# Substitutions in a nanobody designed against a phage helix-turn-helix protein

The target is a helix-turn-helix domain containing protein from an uncultured Caudovirales phage.

Target sequence: MSARARATDPWTSMDAAMRVATQPLKSRILYLFEEHRYPLTDEQLIALYRKQAISYRWSLASDSGIRSRRSELVDEGELIDTGRTELTVSGRHTTLWGLPWLLS

Starting nanobody, numbered sequentially along the chain like the target: DVQLVESGGGLVQAGGSLRLSCAASGFSFRYTDMYWGRQAPGKGREWVSGINYDGSVTAYASSVKGRFTISRDNAKNTLYLQMNNLKPEDTALYYCVKLRPPGPYLGPLDDSYYYWGQGTQVTVSS

In silico complex, binder last:
């Protein structure tokens, strides 16, 4: 059995080049809001990320990294404070964040 | 829901130019890597070009490099392909493409990981 020759077709090369381009955590967070379609707290977003990272074969992200990227997305207007809150398990109120174009 | 709507195809003589557009909606275009693919009659789908979310990285199939230019306008949610010096072998249905969930992925991908538009026909006569 001969050694398998490396694939050199343009599809393989182009896909590999695009895989090394940045795939920022922000794009994954936005995708989770898009697929979920309802507002999420940070705790819910973090839990959803951990669950879906297995399915989507994503790298791990820290809780603080997810919160920081979510905060930046809010500053940019990609996510908004919905004006609603939920109670945590400890009884604290936390903000529900959402996609502005899904909330109207 | 994700929609990718291509336009700008047509019939053109060899050596001519066309500019394809893809209007995107139903997802955060600004943070999404985008691709052009094509399918010639009787052939499988092939990647033509790709561009990352902010336009800082582009890639091209060797058959189109130097002739085609991918670009994006994130304010207009639009992807472009400028095609110059067209050849008959460029005749194909051209597709706007995005990854279904964003990467990076571990391991190879198949077509089920992509959303494809309906396509716009490009026909290059000799």

Every structure and binding outcome here comes from computation, and none from experiment.

## Trial 1: P101Y + D111E

As for P101Y + D111E, the binder is predicted to bind far better than the starting design. In its CDR3, Tyr101 packs against target Tyr31 and Tyr56, as proline did, while Glu111 only grazes target Pro10. The larger ring may fill this aromatic site more fully, although neither substitution is tested alone. Both carry forward into the reference, the best design so far.

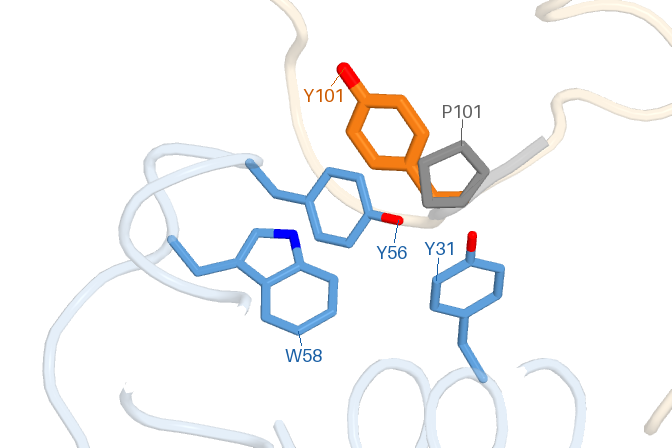
P101Y is shown with target Tyr31, Tyr56 and Trp58, with the old side chain gray, the new one orange and target residues blue. In every panel, a dashed line is a polar contact in that particular model; the text follows the consensus of the predictions, so the two can differ.

## Trial 2: Y31F + Y101F

From what the model says, Y31F + Y101F likely diminishes binding greatly, so the reference stands. The binder's CDR1 Tyr31 hydrogen-bonds to target Glu76 and packs against target Pro24, Lys26, Ser27, Leu30, Leu73 and Glu78. Phenylalanine retains only Leu30, whereas binder Phe101 keeps its aromatic partners. This suggests that the hydroxyl at position 31 holds its ring in place.

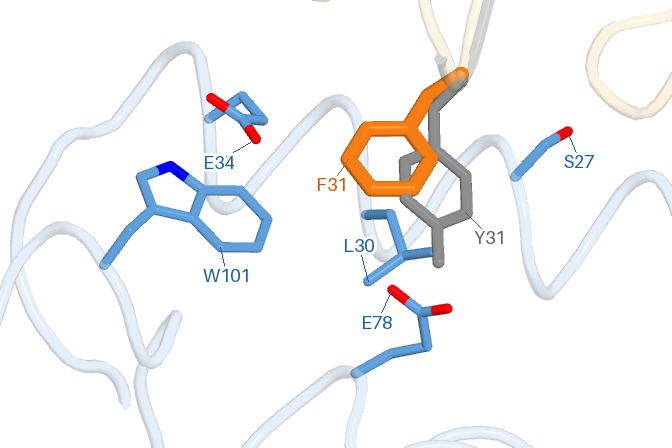
Y31F is shown near target Ser27, Leu30 and Glu78, with the old binder laid onto the new pose.

## Trial 3: Y105P + Y114D

With Y105P + Y114D, modelled binding is much looser than in the reference, which is kept. In CDR3, Pro105 gains a backbone hydrogen bond to target Arg19, but Asp114 loses the tyrosine's packing against target Trp11. The pose shifts, and binder Ser28 loses its hydrogen bonds to target Glu34. Either proline's rigidity or the loss of a ring could be responsible.

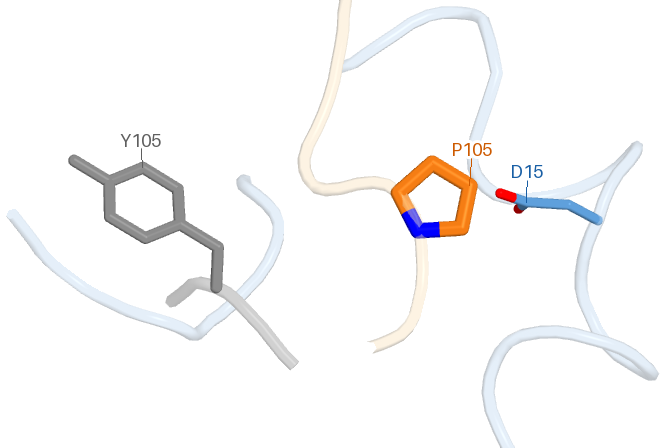
Y105P is shown near target Asp15, with the old binder laid onto the new pose.

## Trial 4: Y53F + A59L

Y53F + A59L is predicted to make the nanobody bind worse and is not retained. In CDR2, residue 53 moves from target Pro24 to Thr22, and residue 59 from target Asp15 to Met14. Leucine beside methionine is a reasonable hydrophobic pairing, so the contacts do not readily explain the decline.

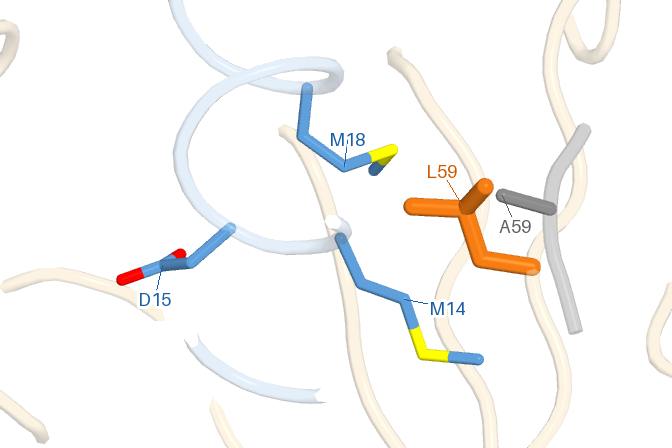
A59L is shown with target Met14, Asp15 and Met18.

## Trial 5: D33N + Y101P + E111D

As for D33N + Y101P + E111D, the binder ends up with weaker predicted binding, and the reference stays. Binder positions 101 and 111 revert to their starting residues. In CDR1, Asn33 packs against target Met18 and Gln23 but lacks the hydrogen bond to Gln23 made by aspartate, a stronger acceptor. Binder Arg30 also loses its salt bridge to target Glu78. The reversions alone could account for the result.

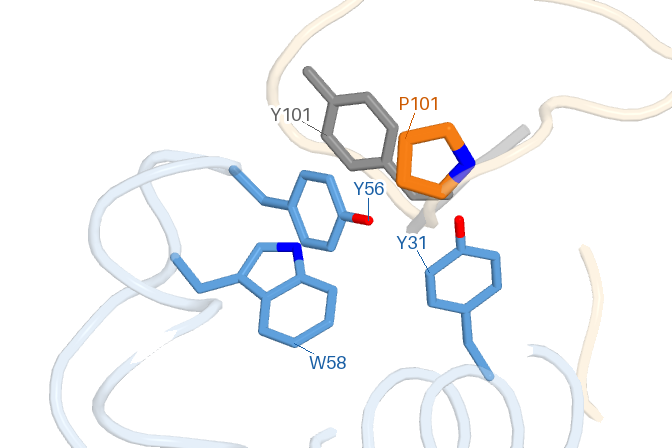
Y101P is shown with target Tyr31, Tyr56 and Trp58.

## Trial 6: R100Y + L109G

The model indicates that R100Y + L109G likely weakens binding sharply, and the pair is dropped. In the reference's CDR3, Arg100 only brushes target Tyr31, and Leu109 brushes target Pro10 and Arg19. The variant cannot be placed reliably on the target. The original residues may support the loop's shape, a role their slight target contacts would not reveal.

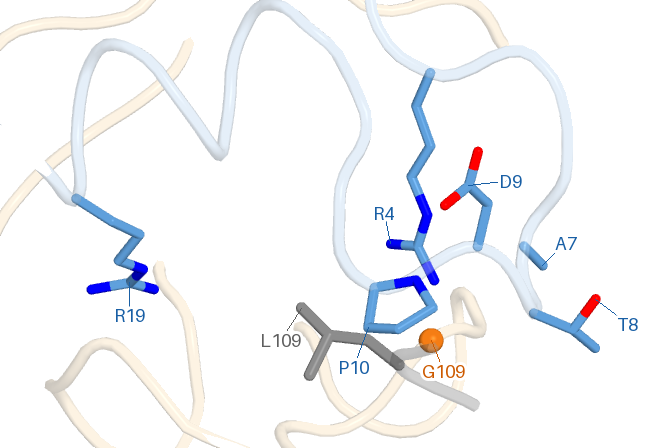
L109G is shown with target Asp9, Pro10 and Arg19.

## Trial 7: Y53K + P104R + Y114F

With Y53K + P104R + Y114F, the computed complex is far looser than the reference, which remains in place. Binder Lys53 gives up the packing against target Pro24, while Phe114 still meets target Trp11. Binder Arg104 lies near target Arg19, a like charge, and nearby binder Pro102 stops packing against target Gln23 and Trp58. Removing a proline may unsettle this part of CDR3.

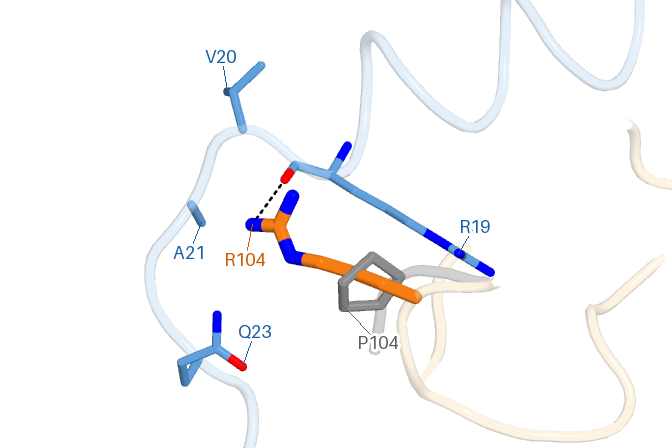
P104R is shown with target Arg19, Ala21 and Gln23.

## Trial 8: F27I + Y35D + G107P

F27I + Y35D + G107P makes the nanobody bind worse in the prediction and is discarded. Contacts at binder positions 27 and 107 remain marginal or absent. In CDR1, Tyr35 packs against target Met14 and Met18, whereas Asp35 only grazes target Arg19, and the pose shifts. A short, charged side chain probably covers the methionines poorly.

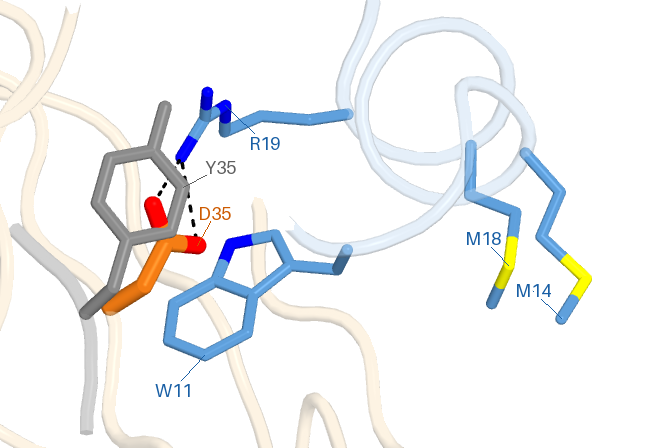
Y35D is shown with target Met14, Met18 and Arg19.

## Trial 9: I51K + Y101R + L106F

As for I51K + Y101R + L106F, the binder is expected to bind better, and this variant becomes the reference. Binder Arg101 still packs against target Tyr31 and Tyr56, where its positive charge could interact favorably with the rings. In CDR3, Phe106 reaches target Arg57, which leucine did not, while CDR2 residue 51 stays marginal. Either cation–aromatic pairing may contribute.

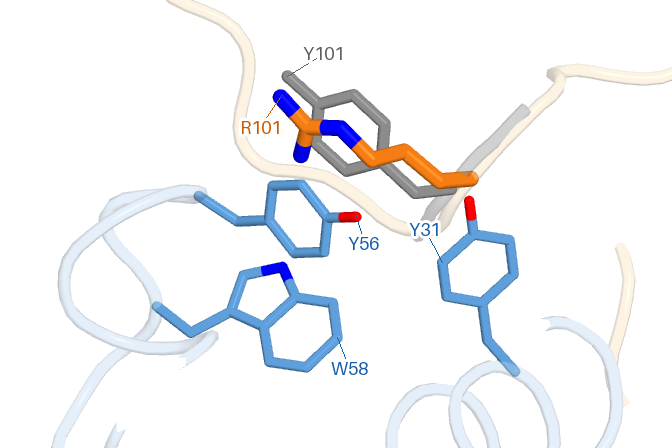
Y101R is shown with target Tyr31, Tyr56 and Trp58.

## Trial 10: R101Y + Y105P

According to the model, R101Y + Y105P likely diminishes binding, so neither is kept. Binder Tyr101 has the same partners as arginine, and Pro105 makes only glancing contacts. However, binder Gly103 loses its backbone hydrogen bond to target Trp58, and Phe106 leaves target Arg57. Proline may distort the loop, though the reversion at 101 could also matter.

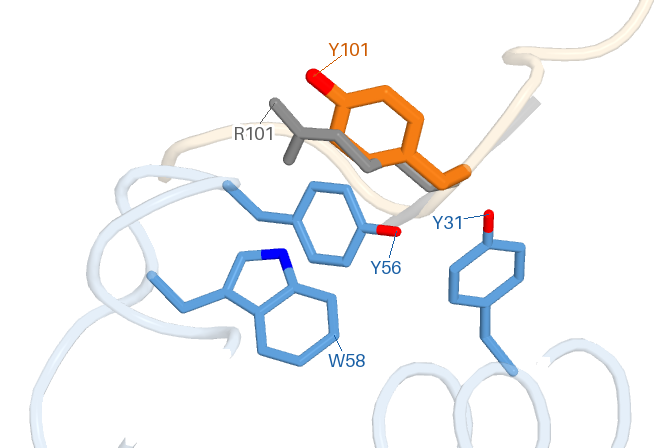
R101Y is shown with target Tyr31, Tyr56 and Trp58.

## Trial 11: D33Y + G50F

With D33Y + G50F, predicted binding is looser than in the reference, which is unchanged. In CDR2, Phe50 packs against target Met18 and Ala21, a site glycine hardly reaches. Binder Tyr33 trades the hydrogen bond to target Gln23 for one to the backbone of target Thr22, and also meets Ala21. The pose shifts and binder Arg30 loses a salt bridge to target Glu76, perhaps because the new rings crowd one patch.

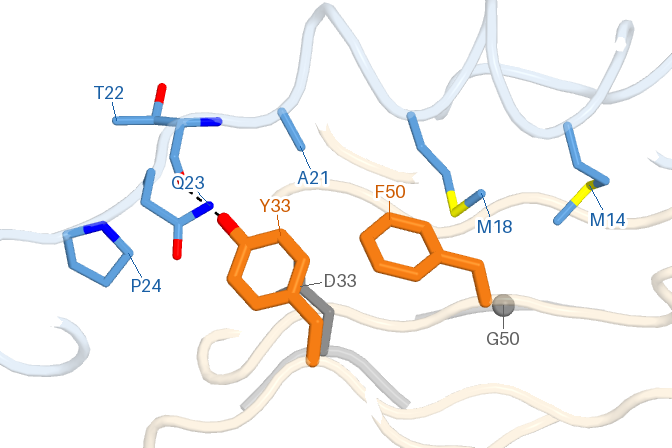
D33Y + G50F is shown with target Met18, Ala21, Thr22 and Gln23.

## Trial 12: Y31L + Y114L

Y31L + Y114L is predicted to make the nanobody bind far worse and is set aside. Binder Leu31 loses the tyrosine's hydrogen bonds to target Lys26 and Glu76, along with nearly all its packing. Binder Leu114 exchanges a hydrogen bond to target Asp15 for packing against target Trp11. Together with trial 2, this suggests that hydrophobicity alone is insufficient at position 31.

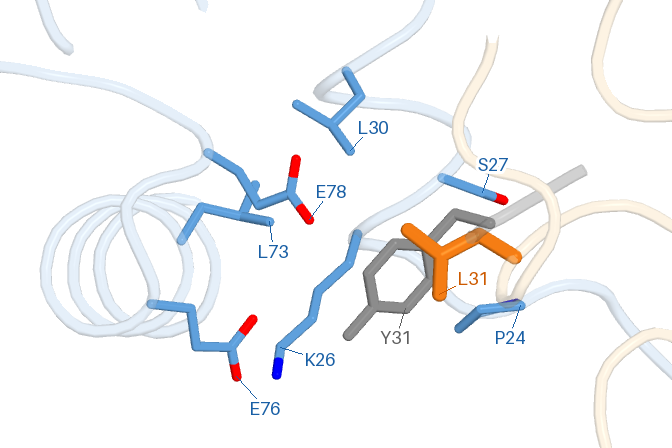
Y31L is shown with target Lys26, Ser27, Leu30, Leu73, Glu76 and Glu78.

## Trial 13: Y53F + A59H

As for Y53F + A59H, the binder ends up binding about as well as before in the model, and the reference is retained. Binder Phe53 leaves target Pro24, while His59 packs against target Met14 as alanine does. The hydroxyl at 53 thus appears dispensable here, unless histidine compensates. Leucine may have been the liability in trial 4, although the reference has since changed.

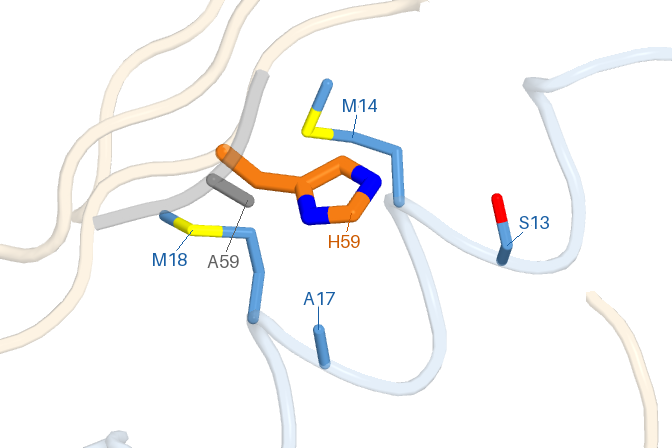
A59H is shown with target Met14, Ala17 and Met18.

## Trial 14: G50F + K51Y

From what the model says, G50F + K51Y likely enhances binding, and the variant becomes the reference. Binder Phe50 again covers target Met18 and Ala21, while Tyr51 makes no lasting target contact. The pose shifts, adding packing between binder Tyr31 and target Pro24, and between binder Asp33 and target Gln23. The contrast with trial 11 suggests that Phe50 suits this hydrophobic patch when Asp33 is preserved, though Tyr51 may help indirectly.

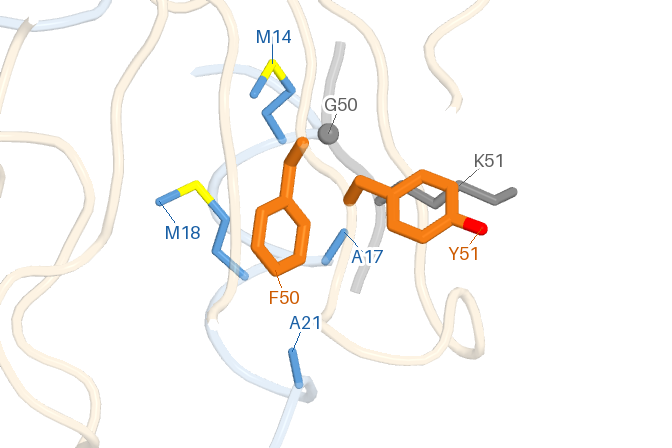
G50F + K51Y is shown with target Met14, Ala17, Met18 and Ala21.

## Trial 15: L99S + R101F + Y105P

With L99S + R101F + Y105P, modelled binding is much looser than in the reference, so none is adopted. In CDR3, Ser99 loses a faint contact with target Gln23, and Phe101 keeps target Tyr31 and Tyr56 but not Trp58. Binder Pro105 forfeits the tyrosine's hydrogen bond to target Asp15 and its packing against target Met18 and Arg19. Losses on both sides of the loop plausibly add up.

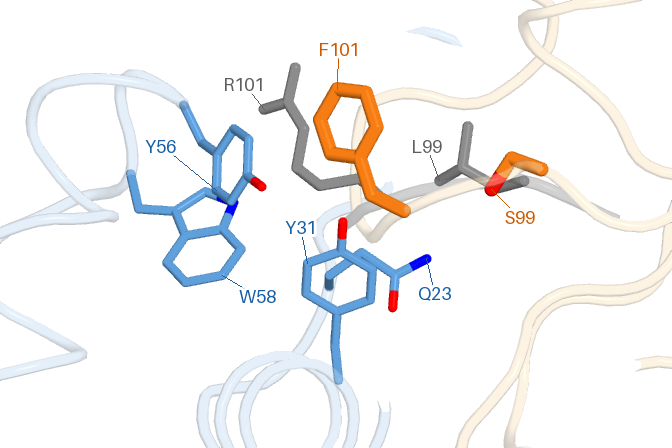
R101F + L99S is shown with target Gln23, Tyr31, Tyr56 and Trp58.

## Trial 16: G103A + P104M

G103A + P104M is computed to make the nanobody bind worse, leaving the reference as it is. Binder Gly103 forms backbone hydrogen bonds to target Gln23 and Trp58, which alanine does not reproduce. Binder residue 104 moves from target Arg57 to Arg28 and Trp58, and the pose shifts. The turn may depend on glycine's backbone freedom next to a rigid proline.

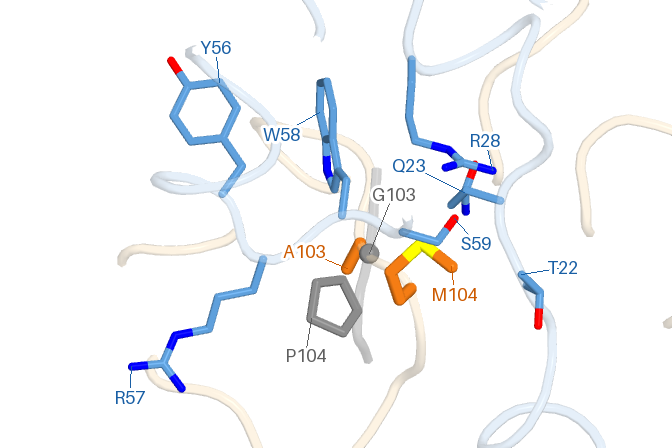
P104M + G103A is shown with target Gln23, Arg28, Arg57 and Trp58.

## Trial 17: D33E + Y35F

As for D33E + Y35F, the binder is predicted to bind far worse, and the pair is not kept. Binder Glu33 packs against target Gln23 without the hydrogen bond, suggesting that length matters even when charge is preserved. Binder Phe35 still covers target Met18 and adds Met14. The pose nevertheless shifts, and binder Tyr105 loses its contacts with target Asp15 and Arg19.

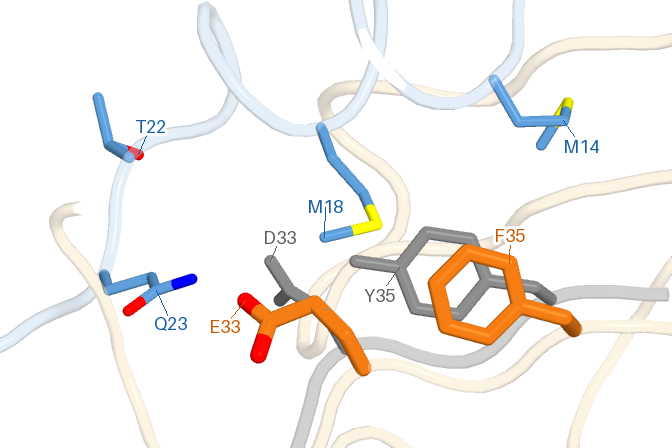
D33E + Y35F is shown with target Met14, Met18, Thr22 and Gln23.

## The final design

The best design comes from trial 14 and carries G50F + I51Y + P101R + L106F + D111E relative to the start. Its predicted binding is far better than the starting design's, and its interface is modelled with confidence.

Final sequence: DVQLVESGGGLVQAGGSLRLSCAASGFSFRYTDMYWGRQAPGKGREWVSFYNYDGSVTAYASSVKGRFTISRDNAKNTLYLQMNNLKPEDTALYYCVKLRRPGPYFGPLDESYYYWGQGTQVTVSS

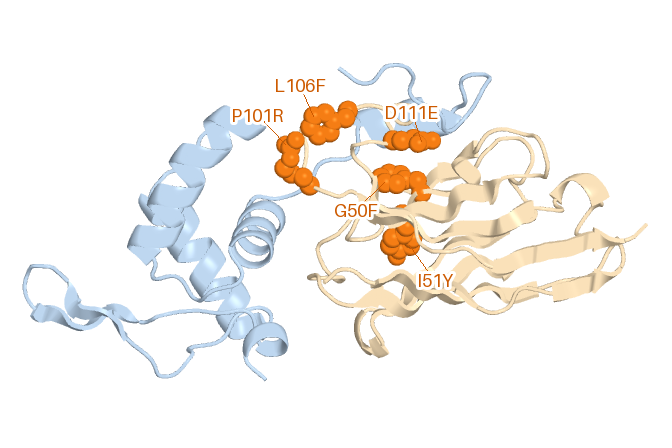
The whole final complex is shown with the target pale blue, the binder pale orange and the side chains that differ from the start as orange spheres.

## What the predictions favor

Because every trial combines substitutions, preferences at individual positions are inferences. In CDR1, the predictions favor Tyr31, whose ring lies along target Lys26, Ser27 and Leu30 while its hydroxyl reaches target Glu76. Binder Ser28 and Arg30 complement the acidic target residues Glu34 and Glu76, and the short Asp33 hydrogen-bonds to target Gln23.

The hydrophobic patch of target Met14, Met18 and Ala21 favors aromatic cover from binder Tyr35, Trp47 and Phe50. At target Tyr31, Tyr56 and Trp58, the best model places binder Arg101, followed by a Pro102–Gly103–Pro104 turn that supplies packing and backbone hydrogen bonds. Binder Tyr105 pairs its ring with target Met18 and Arg19 and hydrogen-bonds to target Asp15.

The predictions argue against proline at binder position 105, alterations to the turn, and replacing Arg100 and Leu109 together. Every variant that replaces binder Tyr31, Asp33, Tyr35 or Tyr114 also has weaker predicted binding, even when the substitution is conservative.